# Refining a nanobody against a DUF4224 protein

The target is a DUF4224 domain-containing protein from Gammaproteobacteria.

Target sequence: MTTPERRHDPNPAELRTGLTAEQRQAVETLEHFGWQLRFVRRPLFRDPIPVLFDRSGERYVVLQPDGTLDESQTLKLRD

Starting nanobody, numbered sequentially along its chain: EVQLVESGGRLVRTGGSLRLSCAASGLTFSIGEWSWFRQAPGKEREVVADISTDTGRTWHADFVKGRFTISRDNAKNTVYLQMNSLKPEDTAVYYCARLEFTGRKPSAHWGQGTQVTVSS

Predicted structure:
């Protein structure tokens, strides 16, 4: 008997579990412009780290607990 | 403060063409995304097209694909919507919007809208 894989497509509410208020606001703003919350990293004992991709999937942004972009991981916007 | 001013909306006949413009002032950075939305009476606002300011990559909603073209002029902080083969169902208030990463927080700015009316 094989153990089921832990792969599943979380619904929007599952993805938003535990996001800070500032992160939720940033997600709503970005989704309005077609960015998609694709997954959330959940390190132990730390705030969640939501990751959003643009429509093409070629660019992404990573949000900090205060809703700002994480400069070390955010896709560089040219010019 | 950021201000967006749309212009170009007017009455046109079915099959006609129209170009909308939206100019921004007060931007802190030139990097962001432009979008056009529209809202017909009694309907929810819907996205029509968007364009990134840095790469020029565009997206158009299926209901306008092949008829409308978004473009931008970064030097003028202006976005355009060229509308061809207009239909009565394109009648709406058209809004430009700008997503800007001000201080690394995403922020959205909206214009007041410009009316487009397409008659038969």

All structures here are computed, so every effect on binding is a prediction rather than a measurement.

## Step 1: D50N, R57Q, R104K

Problem: What happens when the binder takes D50N, R57Q and R104K together?

Solution: Predicted binding stays about the same, and the starting design remains the baseline. Salt bridges to target R55 and E58 give way to hydrogen bonds with target R55 and S56, while K104 loses the bridge to target E71. A new bridge from binder E33 to target R59 may compensate.

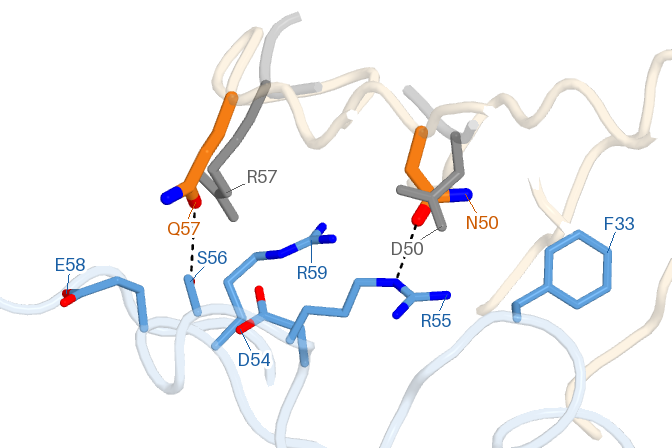
R57Q and D50N near target R55, S56 and E58, with old side chains gray, new ones orange and target residues blue. Only one of the repeated predictions is pictured each time, with dashes for its possible hydrogen bonds; some don't hold up in repeat predictions, and the text doesn't count them.

## Step 2: R57A, R104G, K105R

Problem: How do R57A, R104G and K105R affect the interface?

Solution: The modelled interface holds level, so the baseline stays. Bridges to target E58 and E71 disappear, perhaps offset as binder R105 hydrogen-bonds to the target's D66 backbone and binder E33 pairs with target R59.

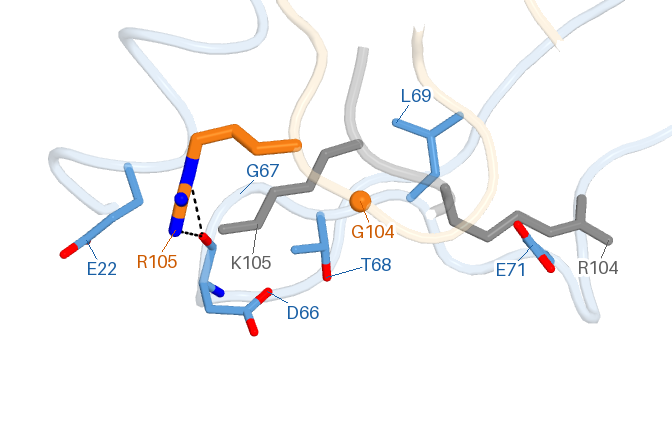
K105R and R104G near target D66, T68 and E71.

## Step 3: T55N, L99R, R104S

Problem: What follows from combining T55N, L99R and R104S?

Solution: The swaps are predicted to diminish binding sharply and are dropped. No reliable bound arrangement emerges. Binder L99 had rested against target F33, where a charge plausibly fits poorly, but this step cannot single out one swap.

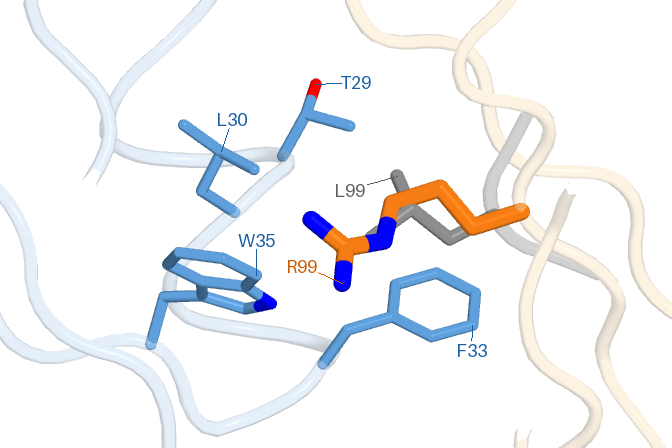
L99R near target L30, F33 and W35.

## Step 4: R57L

Problem: What does R57L do alone?

Solution: Little changes in predicted binding, and the baseline keeps arginine. Leucine gives up the salt bridge and only grazes target S56 and E58, suggesting that this charge pair is dispensable.

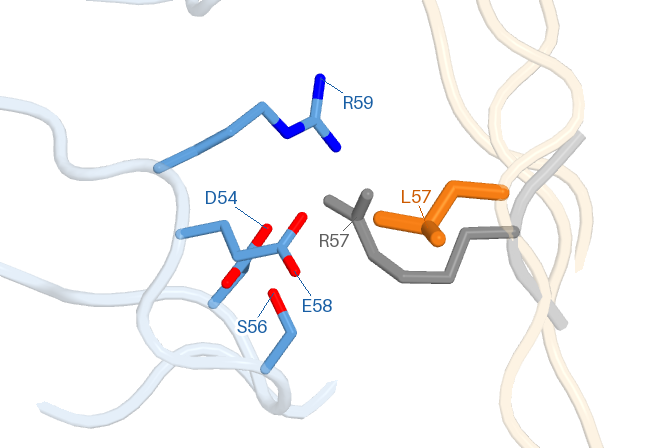
R57L near target S56 and E58.

## Step 5: S107T

Problem: Does the extra methyl group of S107T matter?

Solution: S107T is predicted to boost binding and joins the baseline. Both serine and threonine merely brush target T29, so the contacts do not explain the gain. Threonine's branching might steady the binder's CDR3 loop.

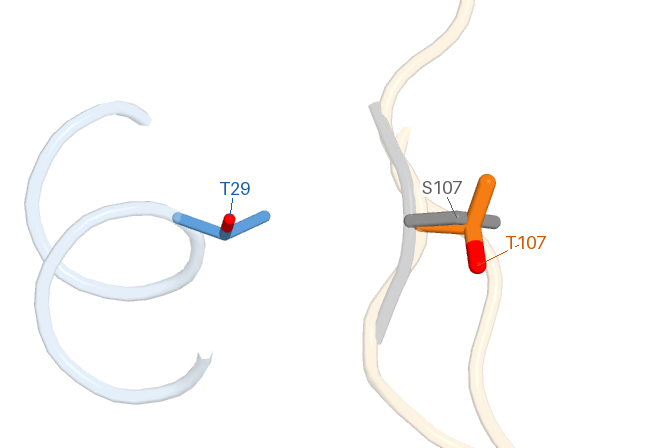
S107T beside target T29.

## Step 6: D50Y, D54H, W59Q

Problem: How does the binder fare with D50Y, D54H and W59Q in CDR2?

Solution: The modelled interface deteriorates greatly, and the baseline stands. Binder D50 and D54 had formed salt bridges with target R55 and R59. Y50 instead lies against target F33 and R55 and hydrogen-bonds to the target backbone, H54 skims target R78, and Q59 still meets R55. Removing both acids opposite these arginines may be the cost, though no swap is isolated.

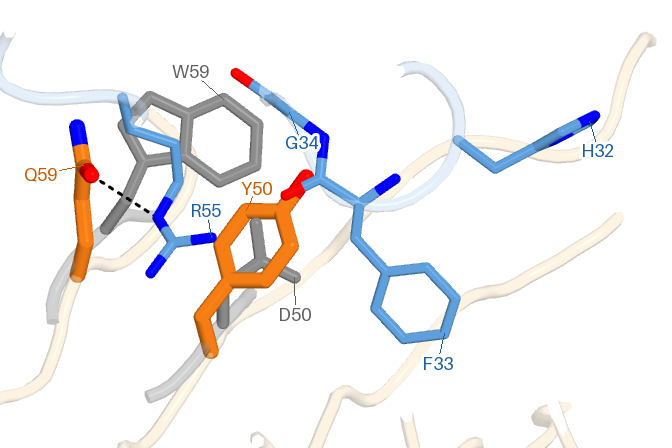
D50Y and W59Q near target F33, G34 and R55.

## Step 7: E33Q

Problem: What if E33Q turns a binder acid into an amide?

Solution: Binding is predicted to be much the same, so the swap is set aside. Glutamine keeps the hydrogen bond to target W35 and, being a donor too, adds one to the target's F33 backbone without evident benefit.

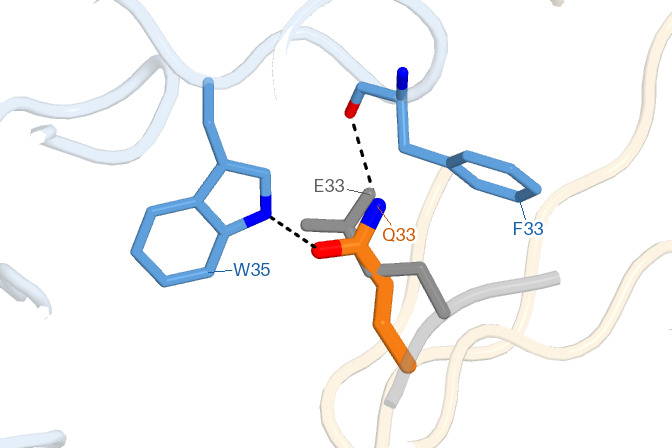
E33Q beside target F33 and W35.

## Step 8: T55G, L99F, R104L

Problem: Where do T55G, L99F and R104L take the design?

Solution: Predicted binding diminishes steeply, and none is kept. The binder cannot be placed with confidence. Of the three original residues, only L99 sits firmly on the target in this baseline, so phenylalanine crowding target F33 is a reasonable suspicion.

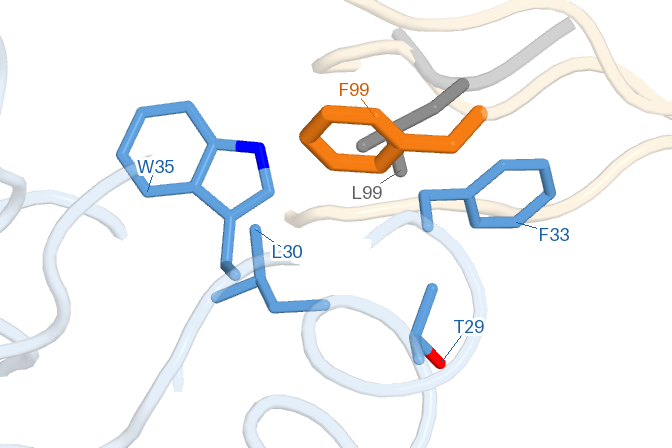
L99F near target L30, F33 and W35.

## Step 9: R57K

Problem: How does R57K, which preserves the positive charge, compare?

Solution: The modelled interface is about as good as before, leaving the baseline unchanged. Lysine retains the salt bridge to target E58. With leucine also tolerated, binder position 57 appears permissive.

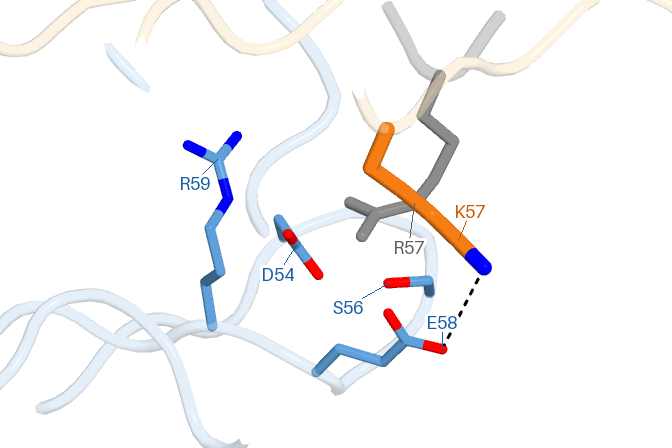
R57K beside target E58.

## Step 10: F101I

Problem: What comes of replacing an aromatic ring through F101I?

Solution: Predicted binding hardly moves, and F101 stays in the baseline. The ring touches target L30, W35 and L69, whereas isoleucine touches W35 and L75. This hydrophobic patch seems to accept either shape.

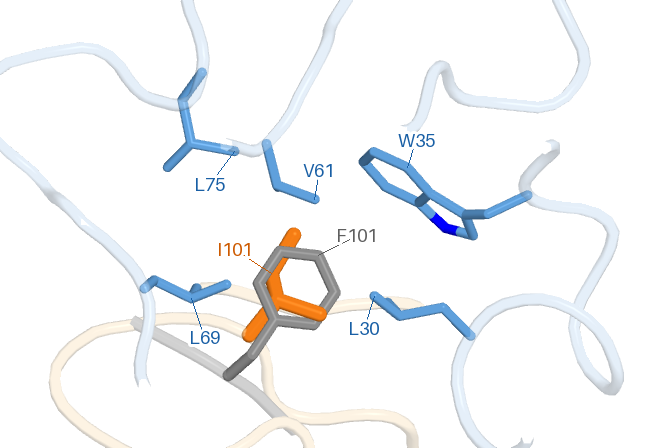
F101I among target L30, W35, L69 and L75.

## Step 11: L99I

Problem: What happens when L99I exchanges leucine for its isomer?

Solution: This single swap is predicted to diminish binding greatly and is discarded. Isoleucine still meets target F33 and also reaches T29 and L30, while binder V47 and W110 gain contacts, so lost contact is no explanation. The site may need leucine's particular shape, which branches farther from the backbone.

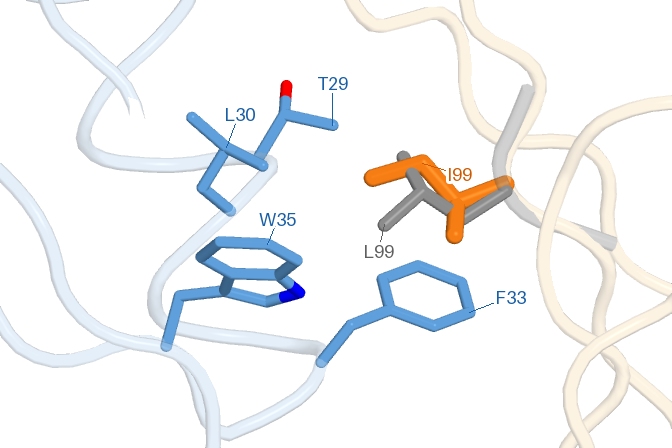
L99I near target T29, L30 and F33.

## Step 12: A97G, L99F, F101I

Problem: What do A97G, L99F and F101I do jointly in CDR3?

Solution: The modelled interface deteriorates severely, so the baseline is retained. There is no trustworthy complex to inspect. F101I alone was tolerated, which points toward the swaps at binder A97 and L99, both previously against target F33.

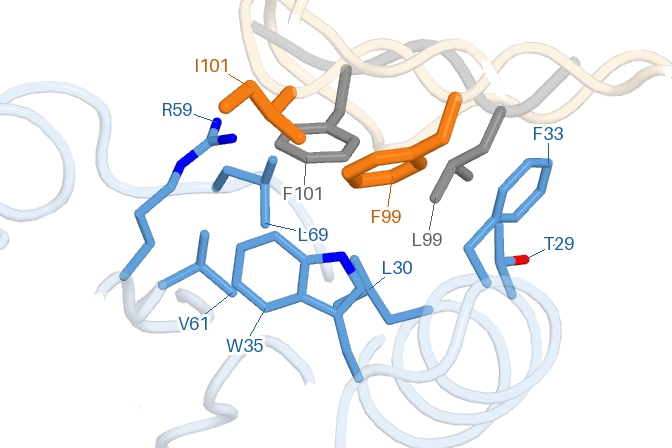
L99F and F101I near target L30, F33 and W35.

## Step 13: D54N, R57L, K105E

Problem: How do the charge changes D54N, R57L and K105E play out?

Solution: Together they are predicted to diminish binding strongly and are left behind. The binder's placement becomes uncertain. Since R57L alone was neutral, likelier causes are losing binder D54's salt bridge to target R59 or reversing the charge of K105, which lay against target G67.

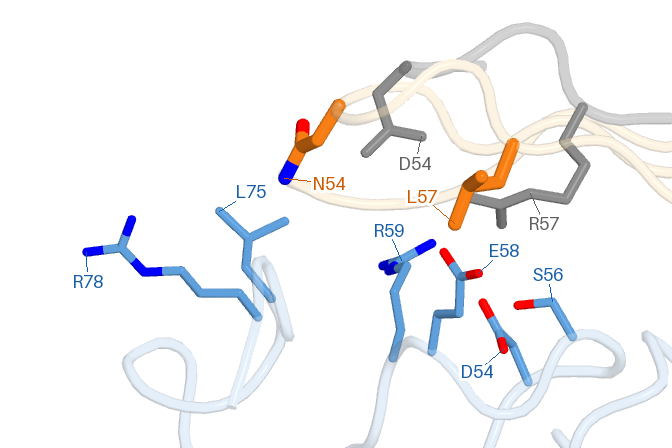
R57L and D54N near target E58, R59 and R78.

## Step 14: S35Y, L99E, R104K

Problem: What is the effect of S35Y, L99E and R104K?

Solution: Expected binding diminishes drastically, and the baseline holds. No dependable bound position is found. Binder S35 and L99 both bordered target F33, so a bulky tyrosine or a buried carboxylate could disrupt the fit around that ring.

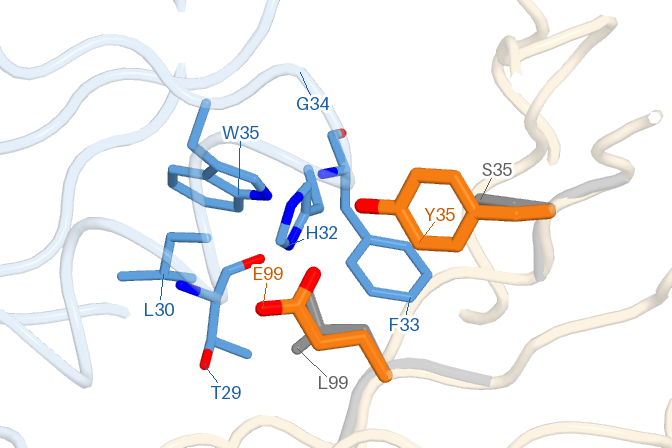
L99E and S35Y, laid onto the earlier design's pose, near target H32, F33 and W35.

## Step 15: F29V, W59L, T107N

Problem: How does the design respond to F29V, W59L and T107N?

Solution: The modelled interface deteriorates, and the swaps are dropped. L59 touches target R55 and S56 but lacks tryptophan's flat face for stacking with arginine. N107 loses the light touch on target T29, and binder position 29 has no lasting contact either way. Any of the three could contribute.

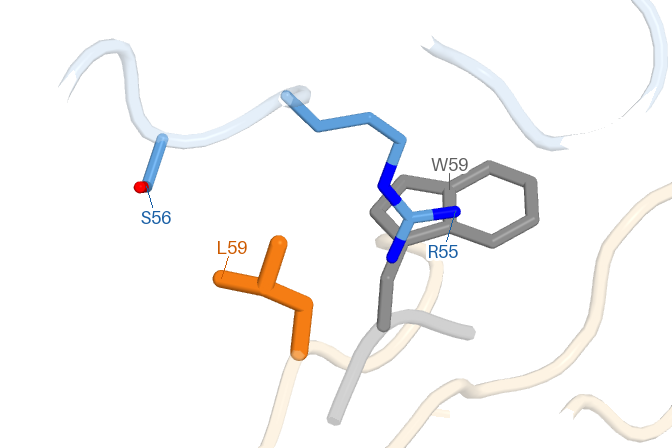
W59L beside target R55 and S56.

## Step 16: E33Q, E100D, P106I

Problem: What results when E33Q is combined with E100D and P106I?

Solution: The modelled interface improves, and all three enter the baseline. I106 keeps proline's contacts with target T29, L30 and L69, though not A26. Q33 again bonds to the target's F33 backbone, while position 100 stays off the interface. Binder L99, R104 and W110 gain packing against target W35, L69 and F33, respectively, suggesting a snugger fit that cannot be credited to one swap.

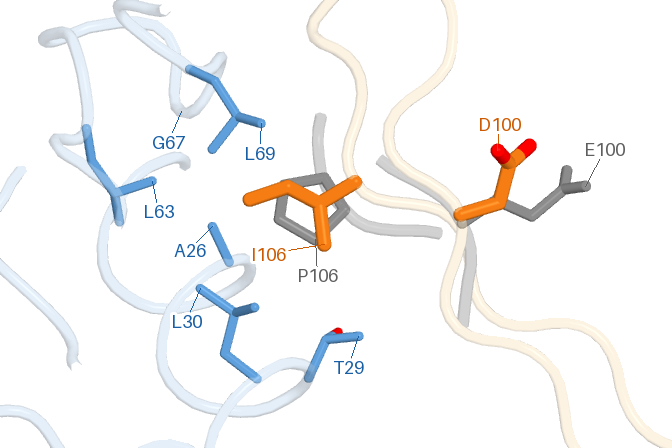
P106I and E100D, shown with target T29, L30 and L69.

## Step 17: I31V, G32A, W34D

Problem: What do I31V, G32A and W34D bring about in CDR1?

Solution: The trio is predicted to boost binding and is carried forward. The backbone of binder A32 gains a hydrogen bond to target R59, and binder Q33 now leans on target F33. Neither V31 nor D34 touches the target consistently, so the swaps may act by reshaping the loop.

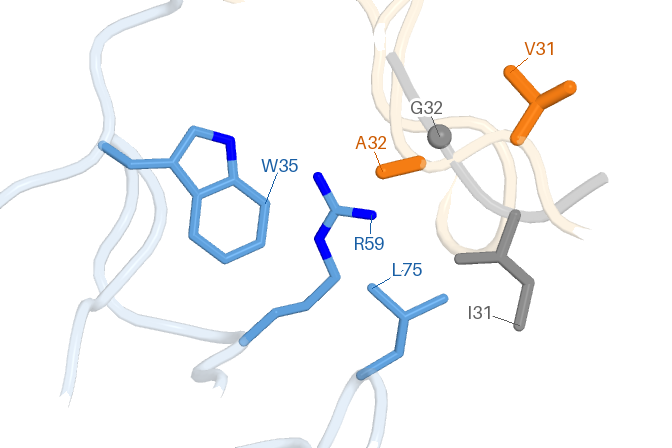
G32A and I31V, shown with target W35, R59 and L75.

## Step 18: V31N, I106F, A108G

Problem: How do V31N, I106F and A108G compare with the baseline?

Solution: Predicted binding diminishes sharply, so none is adopted. N31 hydrogen-bonds to target R59 and F106 adds contact with target A26, but binder A32 loses its bond to R59. Target F33 loses packing from binder Q33 and S35 and scarcely meets G108. A looser enclosure of that ring may outweigh the additions.

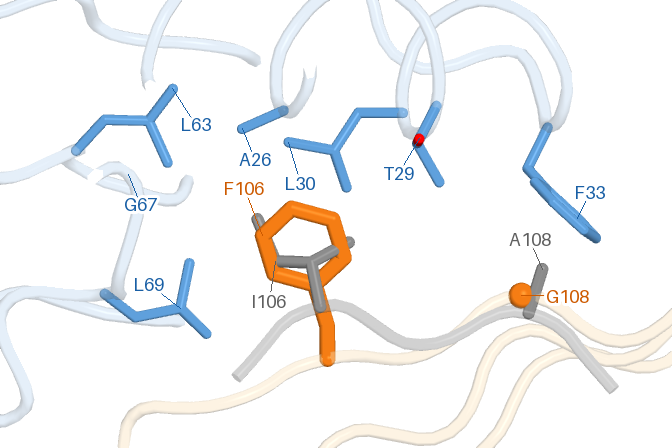
I106F and A108G near target A26, L30 and F33.

## What the target wants from a binder

The best design comes from step 17 and carries I31V, G32A, E33Q, W34D, E100D, P106I and S107T. It is predicted to bind far better than the start, with a confidently modelled interface.

Final sequence: EVQLVESGGRLVRTGGSLRLSCAASGLTFSVAQDSWFRQAPGKEREVVADISTDTGRTWHADFVKGRFTISRDNAKNTVYLQMNSLKPEDTAVYYCARLDFTGRKITAHWGQGTQVTVSS

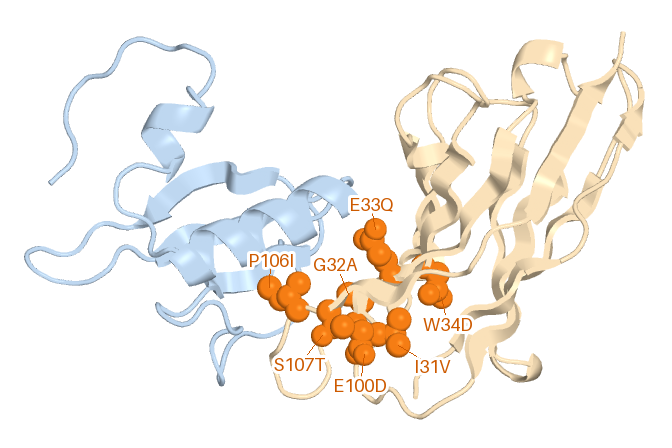
The final complex, with the target pale blue, the binder pale orange and changed side chains as orange spheres.

The predictions favor a close enclosure of target F33 by binder Q33, S35, A97, L99, A108 and W110. Keep leucine at 99, since every design replacing it fares far worse. Retaining small S35, A97 and A108 also looks prudent, although they were changed only in combinations.

Nearby, hydrophobic side chains at binder 101 and 106 suit the patch around target L30 and L69, and threonine is preferred over serine at 107. Opposite target R55 and R59, the favored design offers acidic D50 and D54, aromatic W59 and the backbone of A32. Binder positions 57 and 104 appear more forgiving.

Avoid adding charge or bulk around target F33, removing D50 and D54 together, or assuming that extra contacts mean better predicted binding.